# Tuning a minibinder against a bacterial FMN-binding protein

The target is a bacterial pyridoxamine 5'-phosphate oxidase-related, FMN-binding protein.

Target sequence: MPDSAAHVAAIPESHRDLLERPLIMILATTLPDGTPQATPVWFHFEEGYIYLNTAVGRLKDRAIRANPYVALVVVDPENIYRYIQVRGPVVEINEEQGRAHIDYLAWRYTGAERYTSNPPDQRRVRFKIAPEKINVMG

Starting binder sequence: MTYAQQLVATIKEYDPSISDAAVKALEDFVEENASEEYLKKYVSFINTFETLKEAAEAFMKYLIN

Co-folded model of the target and the binder:
């Protein structure tokens, strides 16, 4: 996994708010069969990296493990011509932090202390994405 | 009914205006995105919610995440 600081692009200040607000991110993955899938996801941005979460074994999880390079878009809900696009590798796959992270996202998006929308024994995984290529509009 | 059909039925009961085409597309998506073993567990899980609204909302949040 590439974790060299030389390829982590800085998020432009003009659009940083789109990653710091609890907005919906459209995540594009390459499925194990090589075809694309785009789905809405919760995320957070911290110290230059984008983090997302899914259930272990779900198609999104399998896709990222098979093809650990993703694209994502966050559109300003108040101006559809304002958005940020990021492409980059997944540089960390972290099951140990999965439950704590989805609980944090639930709080961030809904105010709940815990994520209660999957069975209690469902394992979660946190993915860390390094921004490599950035495009902004608006 | 398949487990995917049982889960999507929760959304259909919550929002009766959903079209048959949208129901079928969602069932196909669910079957592609999770194993049958997981979906079986999820069906049992949504039956623990006190209200249809809570069950539907949990499933919709699952579809996102």

All structures and effects on binding described here are computed predictions, not measurements.

## Helix 3 and the C-terminus

Problem 1. Explain whether the binder variant Y42→H/N65→K gains or loses predicted affinity compared with the starting design.

Solution. It loses a great deal of predicted affinity and cannot be placed reliably on the target. In helix 3, binder Y42 lies against target loop residues S117, N118 and P119 and hydrogen-bonds to the S117 backbone. The binder's terminal N65 touches target W42 and I102 and hydrogen-bonds to the W42 backbone. Both side chains change together, so this trial cannot apportion the damage.

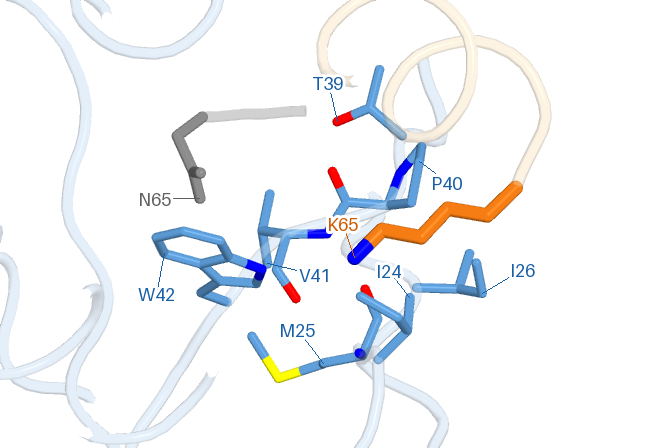
N65→K laid onto the starting pose, with the old side chain gray, the new one orange and target residues, including P40, V41 and W42, blue. Dashes in these pictures mark polar contacts in a single prediction; the discussion ignores those that don't recur across predictions.

Problem 2. Is predicted binding lost with F45→E?

Solution. Yes, predicted binding declines steeply. Binder F45, about a turn beyond Y42, covers the target loop from S117 to P120. Aromatic rings sit well against prolines, whereas glutamate prefers water, which may explain why no dependable complex emerges.

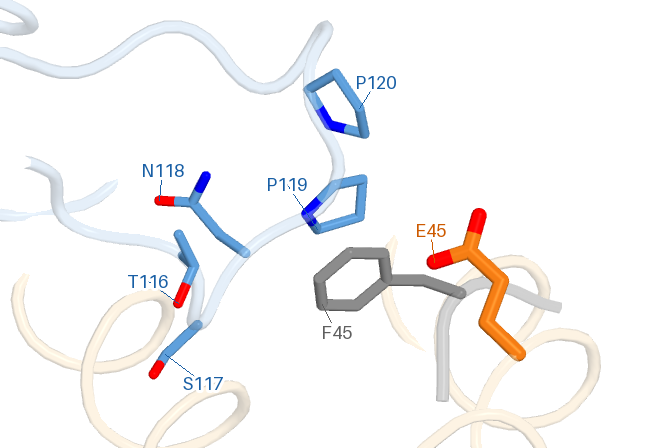
F45→E overlaid on the starting pose, beside target residues T116 to P120.

Problem 3. Is the binder expected to bind the target better with Y42→Q?

Solution. No, it is expected to bind worse, and its placement becomes uncertain. Glutamine can form hydrogen bonds, but it probably cannot both reach the target's S117 backbone and cover P119 as tyrosine does.

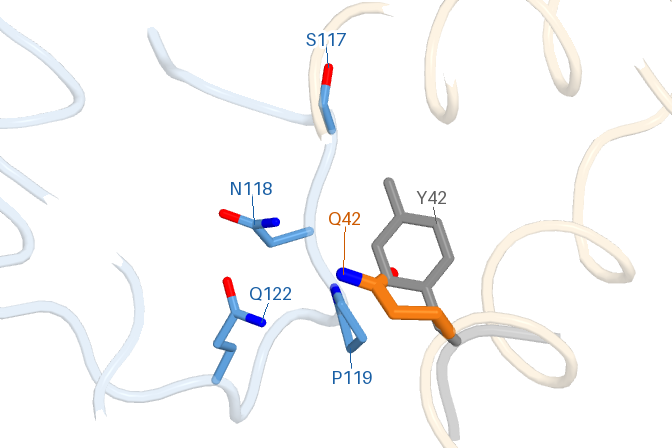
Y42→Q with target S117, N118, P119 and Q122.

## Helices 2 and 3

Problem 4. Does E32→H/N33→F gain or lose predicted affinity compared with the current lead, still the starting design?

Solution. It loses predicted affinity. In helix 2, binder E32 and N33 both rest on target L59, and N33 shares a backbone-to-backbone hydrogen bond with it. Two rings might crowd this close approach, but the variant's geometry is unresolved and neither edit is tested alone.

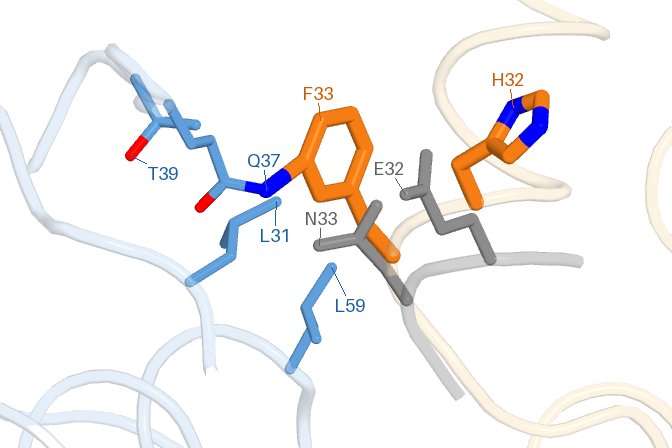
E32→H/N33→F with target L31, Q37, T39 and L59.

Problem 5. Is modelled binding lost with E32→A/F45→D?

Solution. Yes, modelled binding falls sharply, leaving no trustworthy pose. Alanine shortens a side chain that touches target L59, and aspartate replaces the ring lying along target S117 to P120. The result resembles F45→E, although the alanine may also contribute.

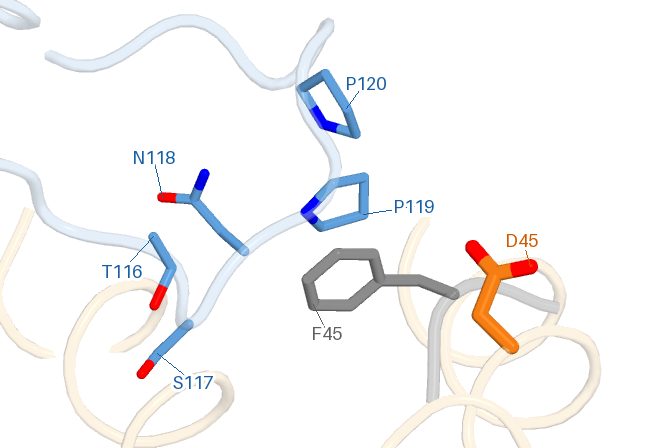
F45→D superimposed on the starting pose, near target residues T116 to P120.

Problem 6. Is the binder predicted to bind better with Y42→K?

Solution. No, the prediction is much worse, with no settled orientation. Lysine is long and can donate a hydrogen bond, but its flexible, charged chain seems a poor substitute for a flat ring against target N118 and P119.

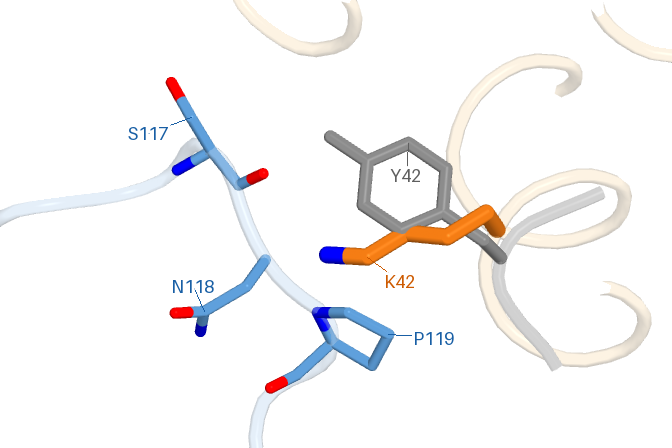
Y42→K laid onto the starting pose, with target S117, N118 and P119.

Problem 7. Explain whether Y42→H alone gains or loses computed affinity relative to the current lead.

Solution. It loses computed affinity heavily, even without the N65→K of trial 1, and again cannot be positioned with confidence. Histidine is aromatic but shorter and more polar than tyrosine. Taken with glutamine and lysine, it suggests that this target loop favors a broad ring combined with a hydroxyl that reaches the S117 backbone.

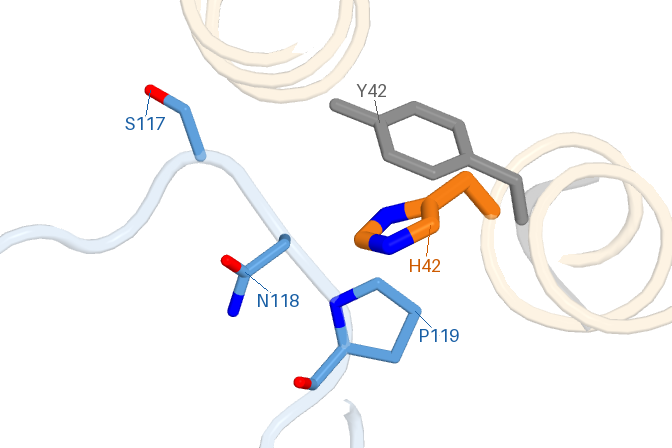
Y42→H overlaid on the starting pose, with target S117, N118 and P119.

Problem 8. Is predicted binding lost with D28→E?

Solution. No, predicted binding is preserved. Neither acid makes lasting contact with the target from this helix 2 position, so a longer side chain of the same charge has little to disturb. The edit is not carried forward.

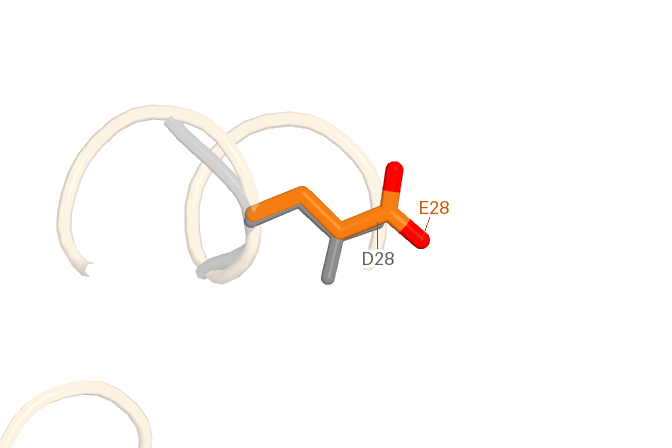
D28→E, with no target residue near enough to draw.

Problem 9. Does the modelled binder hold the target better with F29→V?

Solution. No, modelled binding is worse, and the pose is in doubt. Binder F29 reaches from helix 2 to target T39. Valine is also hydrophobic, but it is shorter and less suited to a helix, and either difference could matter.

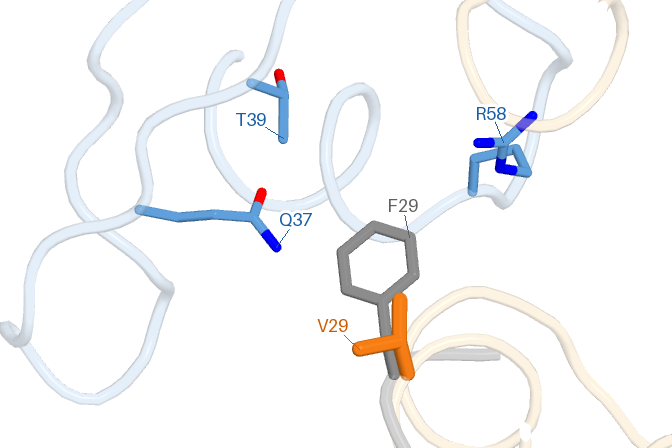
F29→V with target Q37, T39 and R58.

## Helix 4 and its neighbors

Problem 10. Does N65→M gain or lose predicted affinity compared with the current lead?

Solution. It suffers a large loss of predicted affinity and yields no reliable complex. Methionine could in principle lie against target W42 and I102, but it lacks the amide that bonds to the W42 backbone. The swap may also unsettle the hydrogen bonds from this residue's backbone to target T54 and R124.

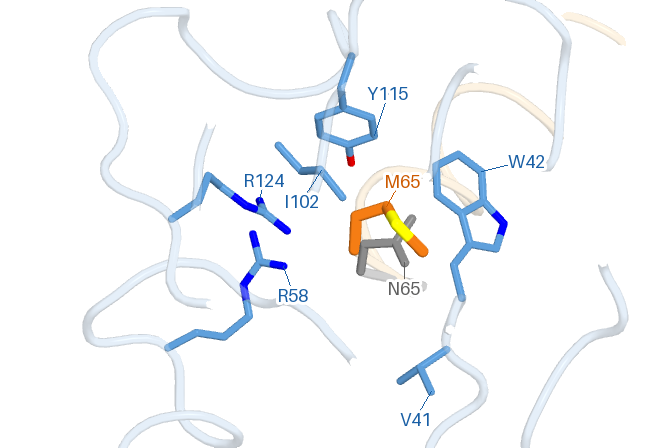
N65→M with target residues including W42, I102, Y115 and R124.

Problem 11. Is computed binding lost with K61→Y?

Solution. No, computed binding stays about level. In helix 4, binder K61 hydrogen-bonds through its backbone to target Y115. Tyrosine keeps that bond and adds contact with target W42, T110 and S117, while binder N65 loses its bond to the W42 backbone. These changes may cancel, and the current lead keeps K61.

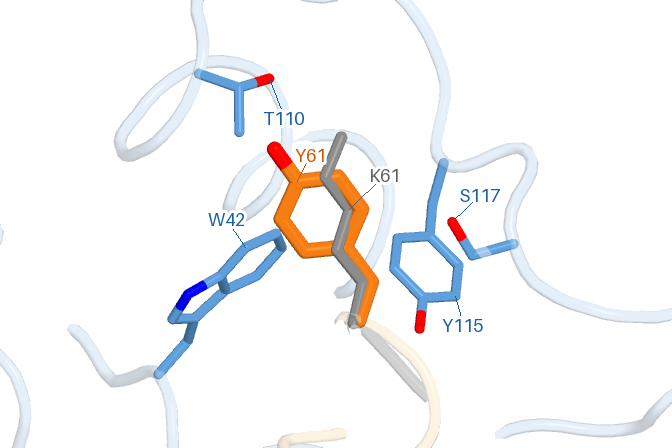
K61→Y with target W42, T110, Y115 and S117.

Problem 12. Is the binder expected to bind better with A58→Y/I64→Q?

Solution. No, it is expected to bind far worse, with no clear docking arrangement. Binder A58 sits against target S117, where tyrosine may not fit. Binder I64 makes a hydrophobic contact with target V41 that polar glutamine would probably weaken. Either edit, or both, could be responsible.

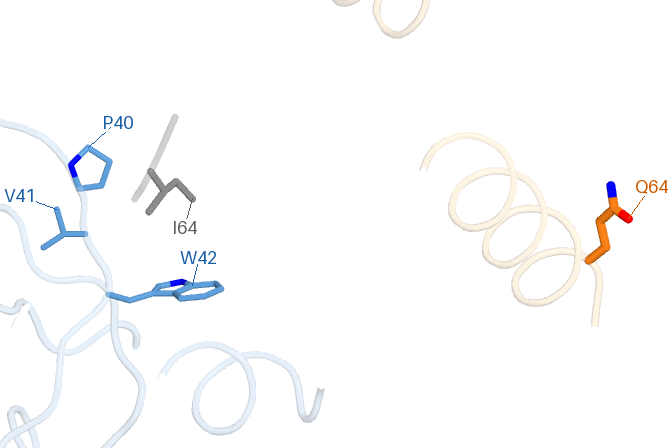
I64→Q laid onto the starting pose, beside target P40, V41 and W42.

Problem 13. Explain whether K41→L/I64→Q gains or loses modelled affinity against the current lead.

Solution. It loses modelled affinity by a wide margin, and its position is poorly defined. Leucine cannot keep the salt bridge from binder K41, in helix 3, to target D121, and glutamine again replaces the hydrophobic partner of target V41. Two large losses cast suspicion on I64→Q, but no trial isolates it.

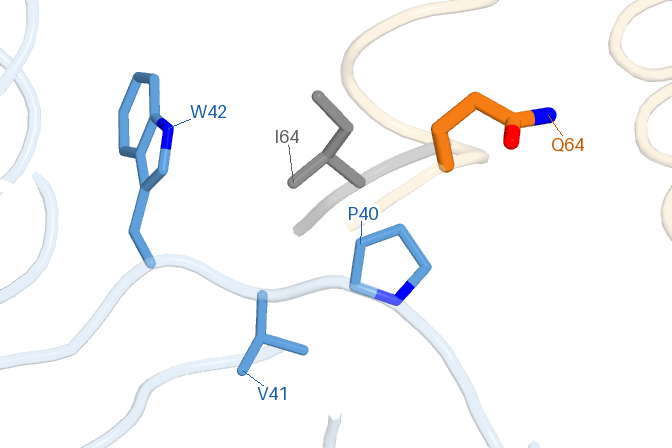
I64→Q from this pair, overlaid on the starting pose with target P40, V41 and W42.

## Around the target's R58 loop

Problem 14. Is predicted binding lost with N33→D?

Solution. No, predicted binding is gained, and this variant becomes the current lead. Aspartate has nearly the shape of asparagine but carries a negative charge. It keeps the backbone pairing with target L59, adds a side-chain hydrogen bond to that backbone and forms a salt bridge with target R58. These additions plausibly explain the gain.

Elsewhere, the backbone of binder E32 now bonds to target R62, while some contacts drop away, including those of binder F45 with target P120 and binder L63 with target R58.

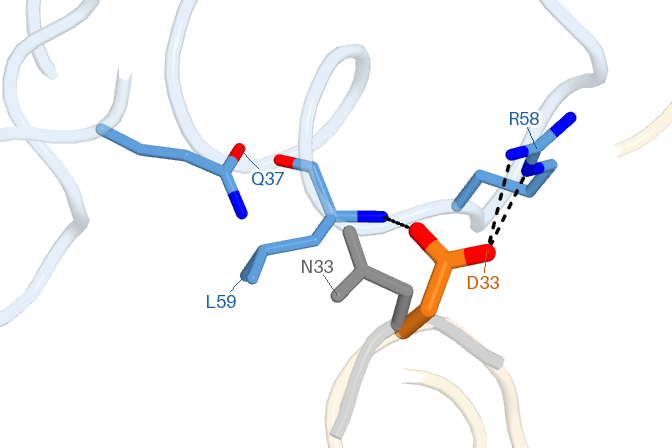
N33→D with target Q37, R58 and L59.

Problem 15. Is the current lead, now carrying D33, predicted to bind better with Y38→M/K61→I?

Solution. Yes, it is predicted to bind better, and both edits are carried forward. In helix 3, binder Y38 touches target A55, R58 and Q122, whereas the slimmer methionine settles against G57. Binder K61 leans on target S117 in the D33 design, and isoleucine extends that packing to target W42 and Y115, suitable aromatic partners for a hydrophobic side chain. The binder's F45 and L63 contacts also return. Neither edit can take the credit alone.

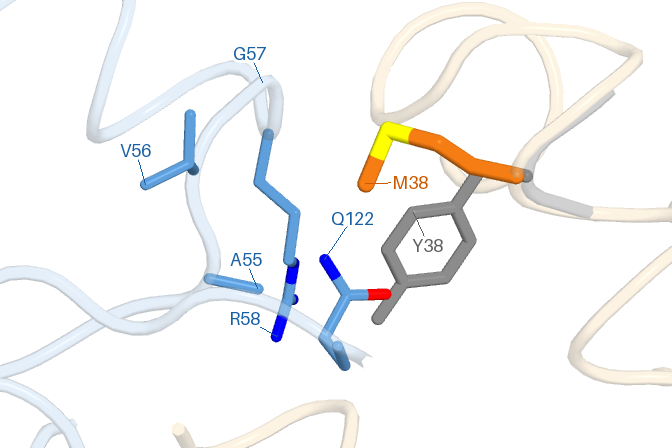
Y38→M with target A55, V56, G57, R58 and Q122.

Problem 16. Does adding A34→M gain or lose computed affinity compared with the current lead?

Solution. It gains computed affinity, and the edit joins the current lead. A34, in a binder loop, has no persistent target contact, and methionine only grazes target R58, too little to explain the result. The effect may be indirect: binder D33 now rests on target L59, binder M38 reaches target R58, and the backbone of binder A58 bonds to target S117, although binder Y42 no longer packs against that serine.

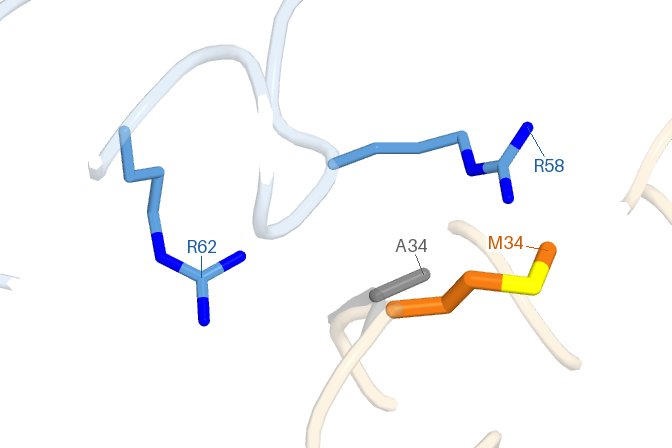
A34→M with target R58 and R62.

## The binder's C-terminal residues

Problem 17. Is modelled binding lost when N65→K alone is added to the current lead?

Solution. Yes, modelled binding declines, so N65 stays. Lysine still touches target W42 and Y115 and keeps the backbone bond to target R124. However, it gives up asparagine's hydrogen bonds to target W42 and T54 and its contact with I102, and binder I64 comes away from target V41. As with methionine, a longer side chain appears unable to replace the compact amide.

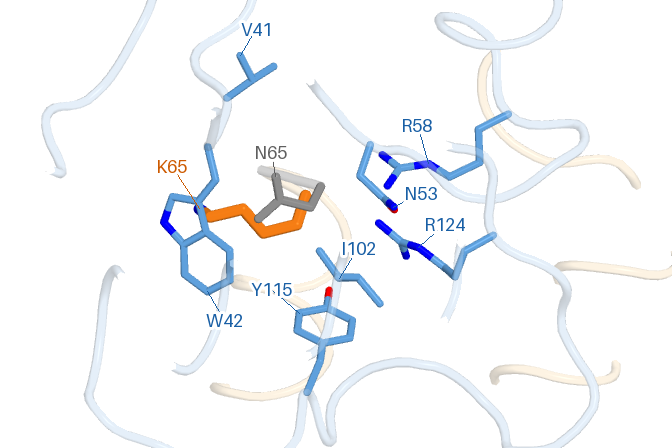
N65→K with target residues including V41, W42, I102, Y115 and R124.

Problem 18. Is the binder expected to bind the target better with L63→D?

Solution. No, it is expected to bind much worse. Binder L63 contacts the target through a backbone hydrogen bond to R58. Aspartate instead forms a salt bridge with target R58 and a backbone bond to target K60, but binder Y42 and A58 both lose their hydrogen bonds to target S117. Leucine may help hold the binder's helices in position, a role that a new charge pair would not replace.

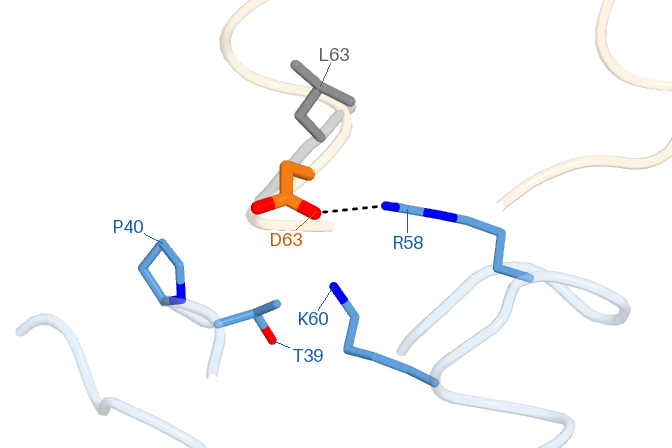
L63→D with target T39, P40, R58 and K60.

## The whole interface

The best design of the series carries N33→D/A34→M/Y38→M/K61→I. It is predicted to bind far better than the start, with a confidently modelled interface.

Its sequence: MTYAQQLVATIKEYDPSISDAAVKALEDFVEEDMSEEMLKKYVSFINTFETLKEAAEAFMIYLIN

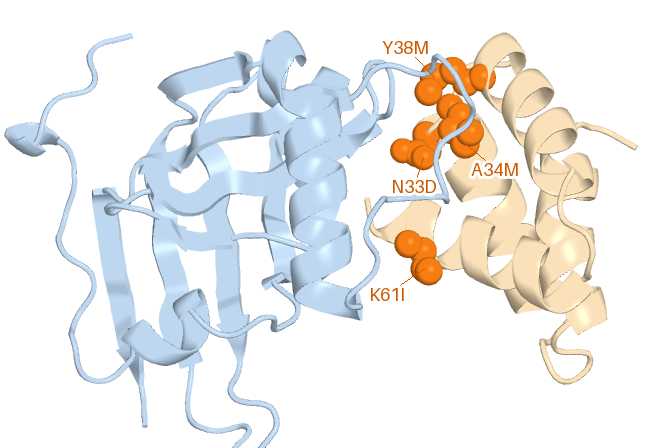
The whole final complex, with the target pale blue, the binder pale orange and the side chains changed by N33→D/A34→M/Y38→M/K61→I as orange spheres.

Along the target's S117 to P120 loop, the predictions favor large aromatic side chains: tyrosine at binder position 42 and phenylalanine at 45. Near target R58 and L59, they favor aspartate at binder position 33, with methionine at 34. Around target V41 and W42, they favor the small amide of binder N65 and probably a hydrophobic residue at 64. Binder M38 and I61 are supported as a pair, and F29 is preferred to valine.

The predictions argue against acids at binder position 45, histidine, lysine or glutamine at 42, and methionine or lysine at 65. Rings at 32, 33 and 58 are suspect, though seen only in paired edits. Charge pairing depends on where it comes from: a salt bridge to target R58 accompanies a predicted gain from binder position 33, but a large predicted loss from position 63, where leucine is favored.